# Edits to a minibinder against an allophanate hydrolase C-terminal domain-containing protein

Target sequence: MRRAASAVASANTDAGRSGSERWTRMTPSISPKSRSVRSPEVELAVVGAHLSDQPLNPQLLSLGAHFDRTTTTAPGYRLHALSTTPPKPGLVHIGEGGAAIEAEVWRLPAEGLGRLLAALPRPMALGGVELADGTRVPGFLCEPGALSGAEDITAYGGWRAYLRRDPRP

Starting binder sequence: MELHFEFDYFNGMKVIVDLKKIEEDDIIRYKYKAELFIDGKIYYSKGEIDIPKSLGQSDEYIANIITARFIYKVMNQ

The target was an allophanate hydrolase C-terminal domain-containing protein from Actinomycetota, possibly a single domain of it, and the binder had 77 residues. All structures and binding effects described here were predicted, and none was measured.

The starting binder laid its helix across target strands bearing Val92, Gly128 and Leu141, with salt bridges from binder Glu60 to target Arg136 and from binder Arg69 to target Glu143. The loop before that helix met target His93, while the helix's far end and another binder loop met a helical stretch of the target from Ala110 to Ala118. Each round edited the incumbent, the best design so far, and was compared with it.

## Round 1: F10D

F10D ranked far lower than the starting design and was dropped. Binder Phe10, in a loop, had rested against target Ala110, Leu113 and Gly114, and the variant could not be placed reliably. That nonpolar surface probably suited an aromatic ring but offered a carboxylate nothing in exchange for lost water.

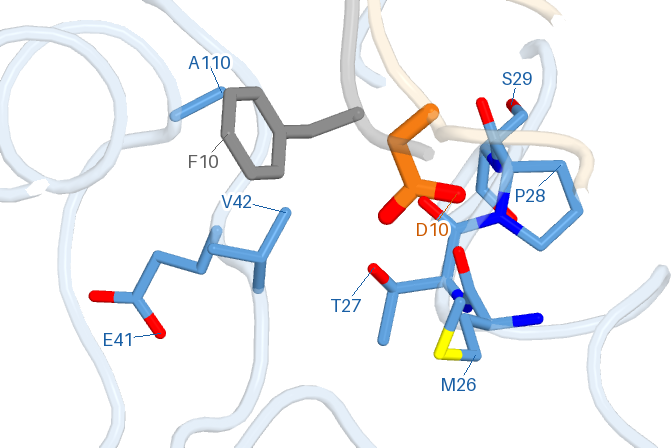
F10D overlaid on the earlier pose, with the old side chain gray, the new one orange and target residues, including Val42 and Ala110, blue. Dashes in these pictures mark polar contacts in a single prediction; the discussion ignores those that don't recur across predictions.

## Round 2: Y61E

With Y61E, the design ranked lower. Tyr61, on the binder helix, had contacted target Val92, Leu141 and Pro144 and hydrogen-bonded to the backbone of Cys142. No dependable pose emerged with glutamate, which was presumably too short and too polar to fill this hydrophobic site.

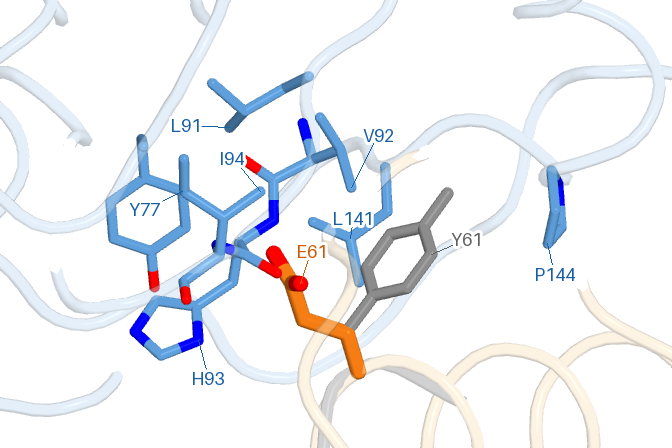
Y61E overlaid on the earlier pose, among target Val92, Leu141 and Pro144.

## Round 3: F5Y and N64Q

Together, F5Y and N64Q ranked higher and gave a new incumbent. Binder position 5, on the first strand, had no persistent target contact before or after. On the helix, Gln64 kept the hydrogen bond that Asn64 had made to the target Gly128 backbone and still touched Leu141, but lay against Gly128 instead of Gly127.

As the pose shifted, binder Phe10 exchanged target Gly114 for Pro138, and binder Ala68 and Arg69 lost their packing against target Ala125 and Glu143, respectively. The longer amide may have reached the strand more comfortably, although neither edit was tested alone.

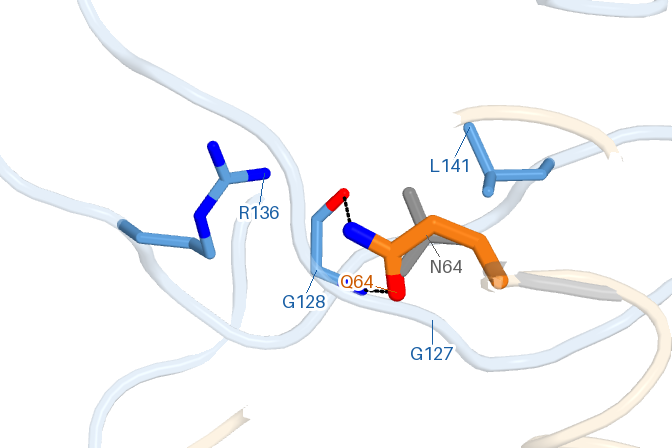
N64Q near target Gly127, Gly128 and Leu141, with the old binder overlaid on the new pose.

## Round 4: S45N

S45N ranked about level with the incumbent and was not kept. Neither residue engaged the target steadily from this position on the binder's fourth strand. Contacts changed elsewhere, with binder Phe10 returning from target Pro138 to Gly114, but brought no evident net benefit.

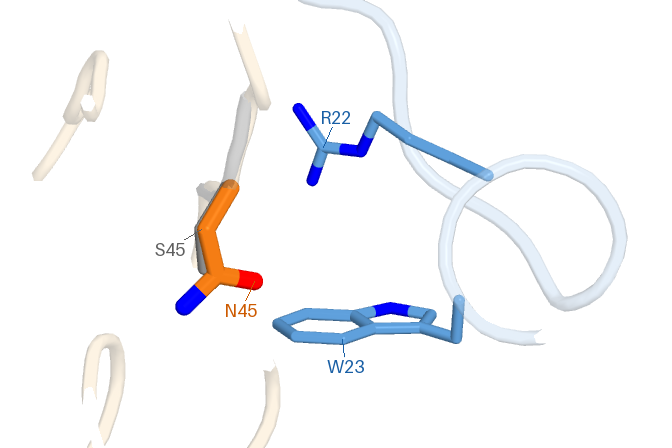
S45N with target Arg22 and Trp23, the old binder overlaid on the new pose.

## Round 5: K46R

The ranking was essentially unchanged by K46R, so the incumbent stood. The edit preserved a positive charge at another fourth-strand position with no lasting target contact. Binder Phe10 gained a contact with target Leu117 in the shifted pose.

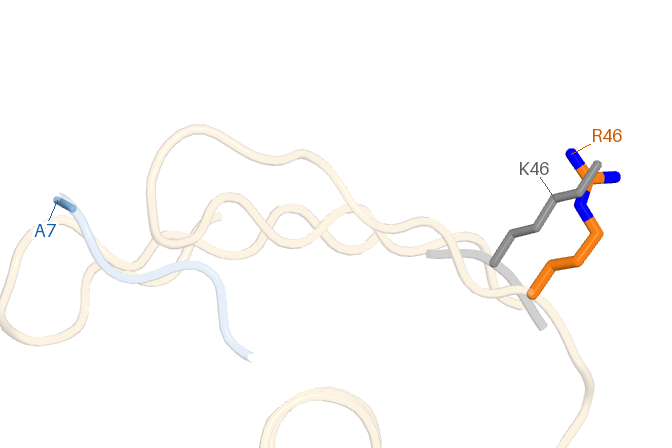
K46R shown with target Ala7.

## Round 6: I49D, Q57M and R69Y

The combination of I49D, Q57M and R69Y ranked far lower. In the incumbent, Ile49 on the fourth strand had no regular target partner, and loop residue Gln57 only grazed target Val92, His93 and Ile94. Binder Arg69, on the helix, had formed a salt bridge with target Glu143 while lying near the like charge of target Arg122.

The variant's placement was uncertain. Loss of the salt bridge was a plausible cause, but aspartate, a poor strand former, might also have disturbed the binder's fold.

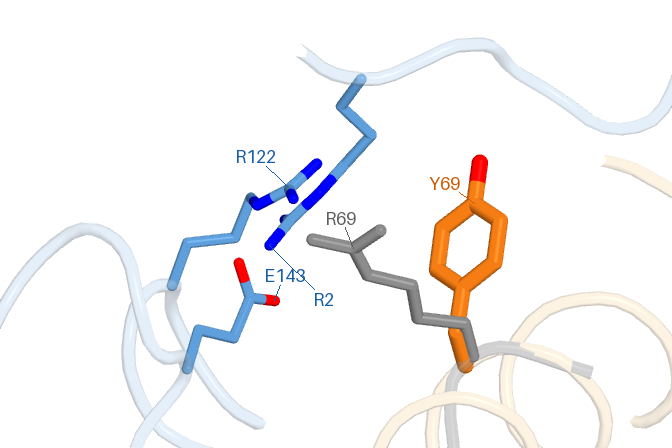
R69Y overlaid on the earlier pose, near target Arg2, Arg122 and Glu143.

## Round 7: R69Q

On its own, R69Q ranked far lower. It yielded no reliable pose, even though a neutral glutamine should have relieved any repulsion from target Arg122. Pairing with target Glu143 therefore appeared to outweigh that repulsion, a reading that also fitted the tyrosine variant.

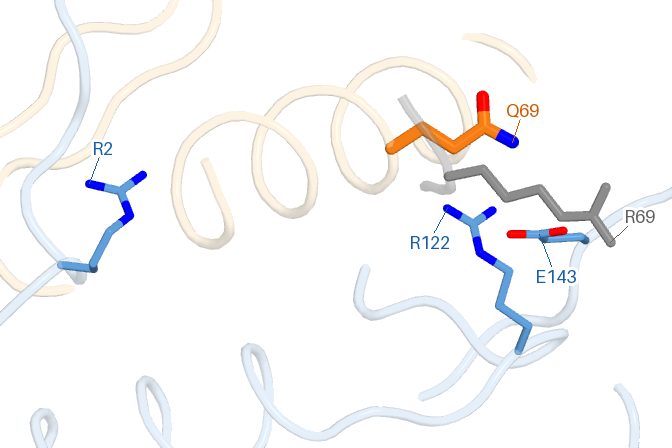
R69Q beside target Arg2, Arg122 and Glu143.

## Round 8: S58H and I71V

A variant carrying S58H and I71V ranked far lower. Binder Ser58, in the loop before the helix, had hydrogen-bonded to target His93, partly through backbone pairing. His58 still lay against target His93 and Ile94, but the hydrogen bonds were gone. On the binder helix, Val71 brushed target Leu117 as Ile71 had, and Ala68 regained target Ala125. The bulkier histidine may have kept the loop from pairing closely, though its effect was not isolated.

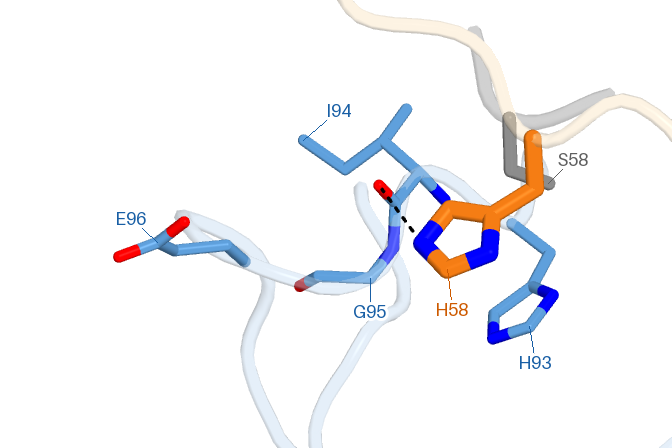
S58H alongside target His93, Ile94 and Gly95.

## Round 9: Y44L

Y44L ranked about the same as the incumbent and was set aside. Neither side chain at this fourth-strand position held a target contact. In the adjusted pose, binder Asn76 hydrogen-bonded to the target Ala118 backbone and binder Phe10 traded target Pro138 for Leu117, without apparent advantage.

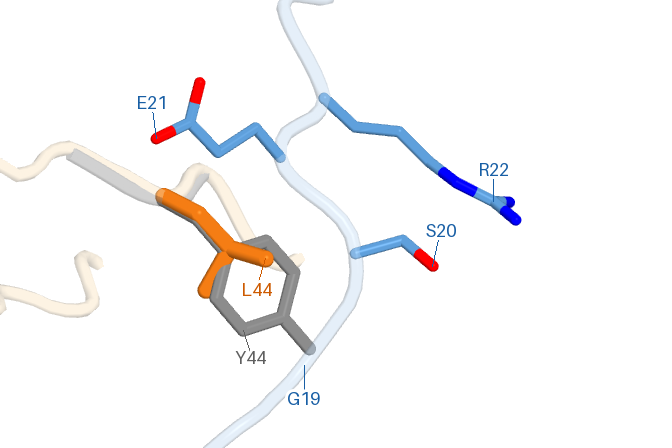
Y44L with target Gly19 to Arg22, the old binder overlaid on the new pose.

## Round 10: Y61A

The Y61A design ranked far lower. Alanine removed both the ring that had nestled among target Val92, His93, Leu141 and Pro144 and the hydroxyl available to the Cys142 backbone. No trustworthy pose remained, suggesting that this tyrosine anchored the binder helix.

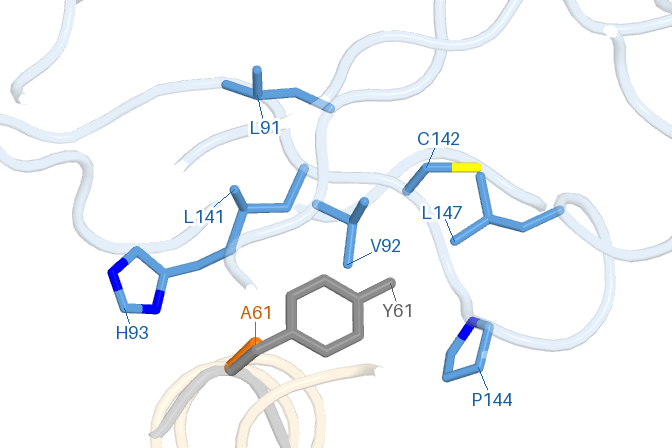
Y61A overlaid on the earlier pose, among target Val92, Leu141, Cys142 and Pro144.

## Round 11: G47K, E48H and N76L

Introducing G47K, E48H and N76L left the ranking about where it was, and none was carried forward. Binder positions 47 and 48, on the fourth strand, stayed without stable target contacts. At the helix end, Leu76 touched target Ala118 as Asn76 had, so added hydrophobicity seemed to offer little there. Binder Tyr61 gained a hydrogen bond to the target Leu91 backbone but lost contact with Pro144.

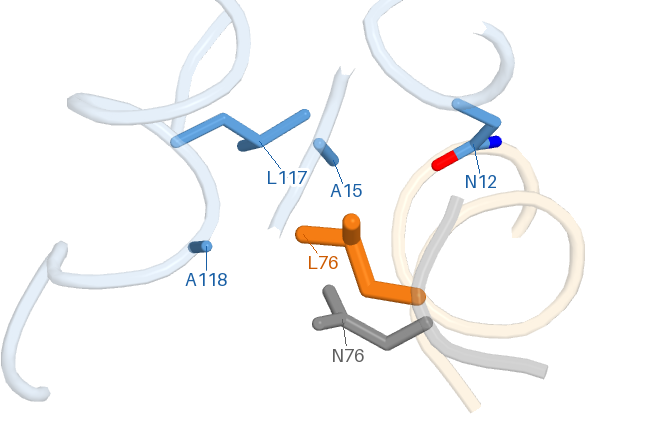
N76L near target Leu117 and Ala118.

## Round 12: R29N and Y44F

R29N with Y44F ranked on a par with the incumbent, which was retained. These positions, on the binder's third and fourth strands, had no consistent target partners. Binder Ser58 lost a hydrogen bond to the target His93 backbone and its contact with Ile94, but kept the backbone-to-backbone pairing, which may explain why the shift was tolerated.

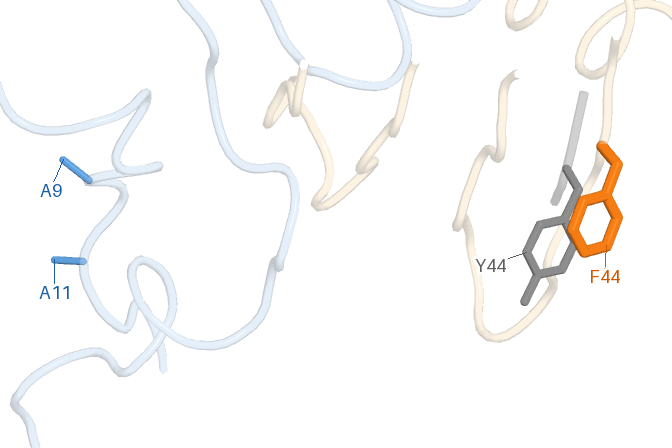
Y44F shown with target Ala9 and Ala11.

## Round 13: Y43F and A68L

The pair Y43F and A68L ranked far lower. Binder Tyr43, on the fourth strand, had made no sustained target contact, while Ala68 on the helix had lightly touched target Ala125 and Leu126. The variant could not be positioned with confidence. Leucine may have been too large for the gap between binder helix and target strand, although a contribution from Y43F could not be excluded.

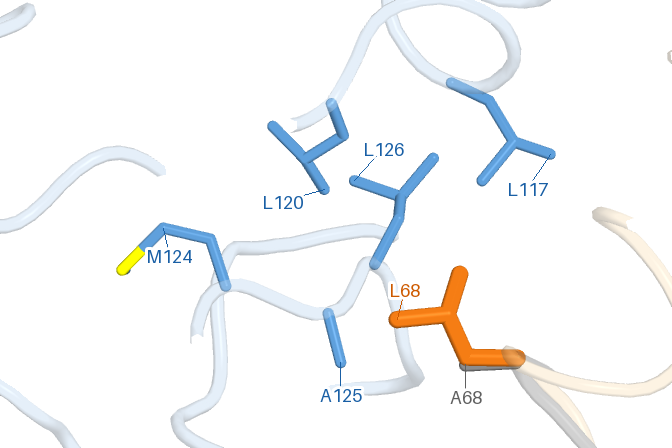
A68L overlaid on the earlier pose, near target Leu117, Ala125 and Leu126.

## Round 14: Y72K

Y72K ranked higher and became the incumbent. Tyr72, on the binder helix, had leaned on target Ala118, whereas Lys72 hydrogen-bonded to the backbone of target Leu120 in the adjoining loop. Carbonyls near the end of a helix often lack partners, and a flexible, positively charged donor probably suited this spot. The gain came even though binder Phe10 lost target Pro138 and binder Tyr61 lost target His93.

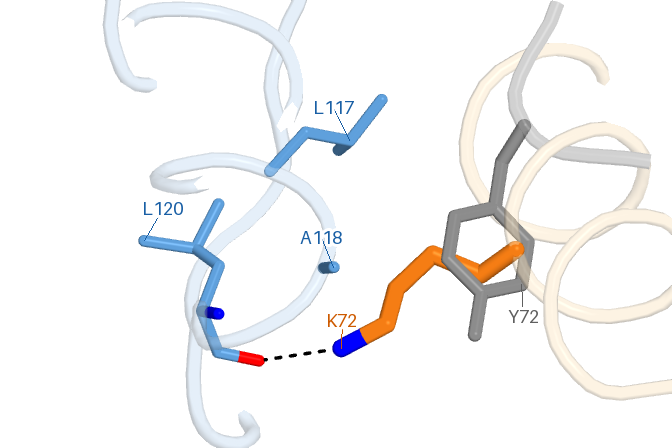
Y72K beside target Leu117, Ala118 and Leu120.

## Round 15: I16V

I16V made no appreciable difference to the ranking and was not adopted. The pose shifted, but this position on the binder's second strand had no steady target contact with either residue. Both side chains are branched and well suited to strands.

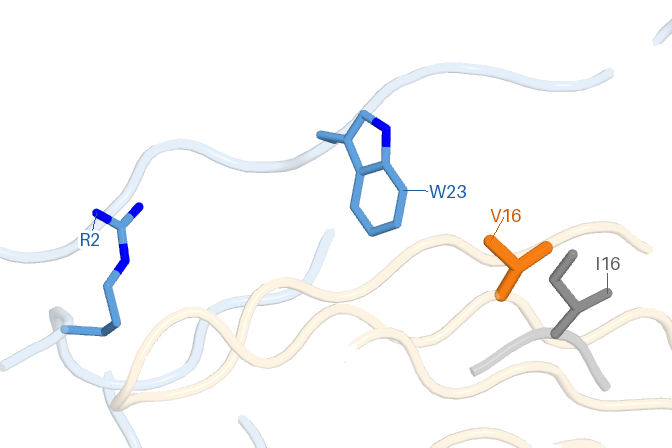
I16V shown with target Arg2 and Trp23.

## Round 16: F37L and Y61L

With F37L and Y61L, the design ranked lower. Binder position 37, on the third strand, remained without a regular target partner. The binder adopted a different pose, in which Leu61 met target Pro55 instead of the site around Val92 and Leu141. Hydrophobicity alone thus seemed insufficient to replace tyrosine's ring and hydroxyl, with the caveat that the edits were made together.

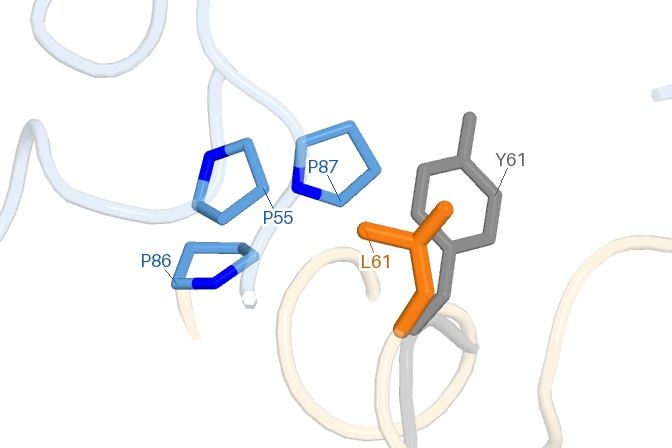
Y61L near target Pro55, Pro86 and Pro87, with the old binder overlaid on the new pose.

## Round 17: E2N, D8E and Q57F

The design combining E2N, D8E and Q57F ranked higher and replaced the incumbent. Binder position 2, on the first strand, had no lasting target contact either way, and loop residue Glu8 lacked the faint contacts of Asp8 with target Arg3 to Ser6. Where binder Gln57 had skimmed the surface, Phe57 packed against target Val92, Pro144 and Leu147, extending the hydrophobic cluster around binder Tyr61.

In the shifted pose, binder Gly56 paired its backbone with target Gly95, binder Tyr9 reached target Leu126, and binder Tyr61 regained target His93. Binder Ile51 and Leu55 gave up target Pro144 and Leu147, respectively. The new ring offered a plausible explanation, but no variant separated it from the accompanying edits.

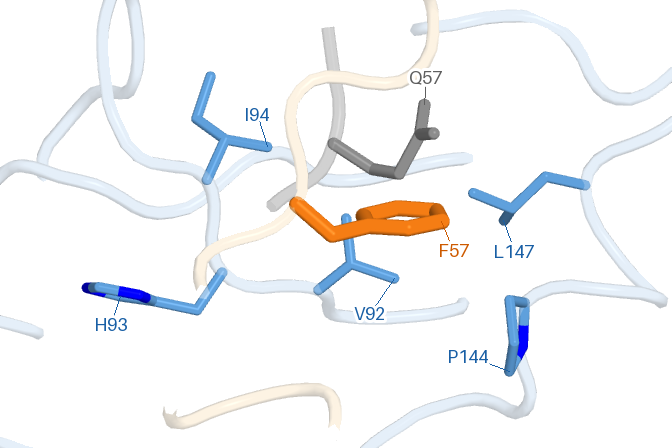
Q57F among target Val92, His93, Pro144 and Leu147.

## Round 18: K41R, Y61R and Q77L

K41R, Y61R and Q77L together ranked far lower and were discarded. The binder took a different pose, with Arg61 only glancing off target Gln54, Pro55 and Leu163. The binder's terminal Leu77 gained a contact with target Leu61, while its strand position 41 still had no stable partner. Loss of the tyrosine anchor was the likeliest cause, in line with the other replacements at binder position 61.

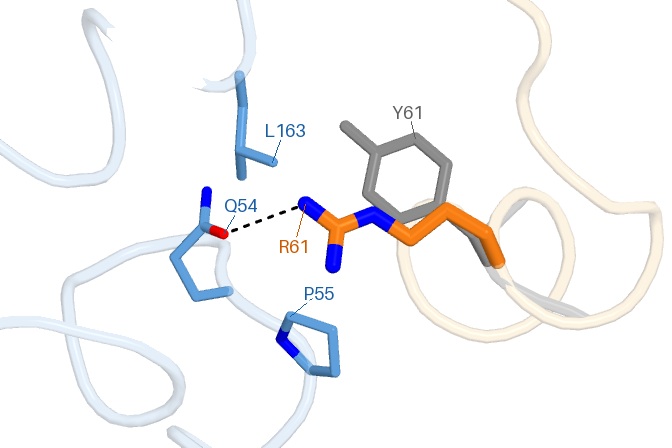
Y61R near target Gln54, Pro55 and Leu163, with the old binder overlaid on the new pose.

## Final design: E2N, F5Y, D8E, Q57F, N64Q and Y72K

The best design was that of round 17, which also carried the edits of rounds 3 and 14. It ranked far higher than the starting design, and its interface was predicted with confidence.

Final binder sequence: MNLHYEFEYFNGMKVIVDLKKIEEDDIIRYKYKAELFIDGKIYYSKGEIDIPKSLGFSDEYIAQIITARFIKKVMNQ

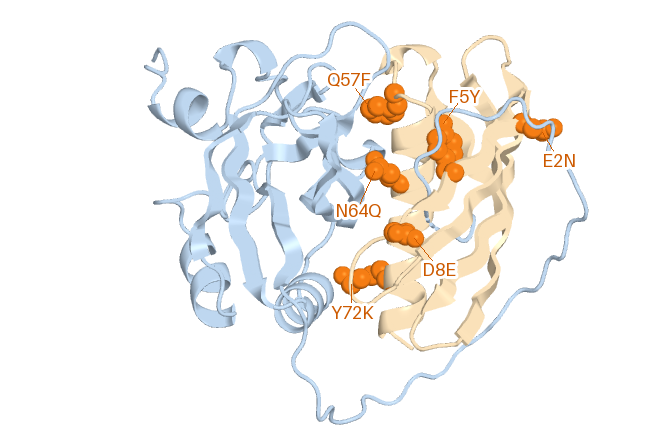
The whole final complex, with the target pale blue, the binder pale orange and side chains that differ from the start as orange spheres.

## What the predictions favored

The predictions favored a binder helix with tyrosine at position 61, covering target Val92, Leu141 and Pro144 and bonding to the Cys142 backbone, and arginine at 69, paired with target Glu143. They preferred lysine to tyrosine at 72, within reach of the target Leu120 backbone. Glutamine at 64, against target Gly128, and phenylalanine at 57, against target Val92, Pro144 and Leu147, belonged to higher-ranking designs, though each arrived with other edits.

On the flanks, the favored binder kept a hydrophobic Phe10 against the target helix around Leu113 and a small Ser58 hydrogen-bonded to target His93. Binder Glu60 paired with target Arg136, Ile65 lay on target Pro144 and Met75 on target Leu117, but these positions were never varied.

The predictions disfavored an acidic residue at binder position 10, every tested replacement of Tyr61 and removal of the positive charge at 69. Added bulk at 58 or 68 also appeared unfavorable, on the evidence of combined edits. Changes confined to binder strand positions without steady target contacts made little difference to predicted binding.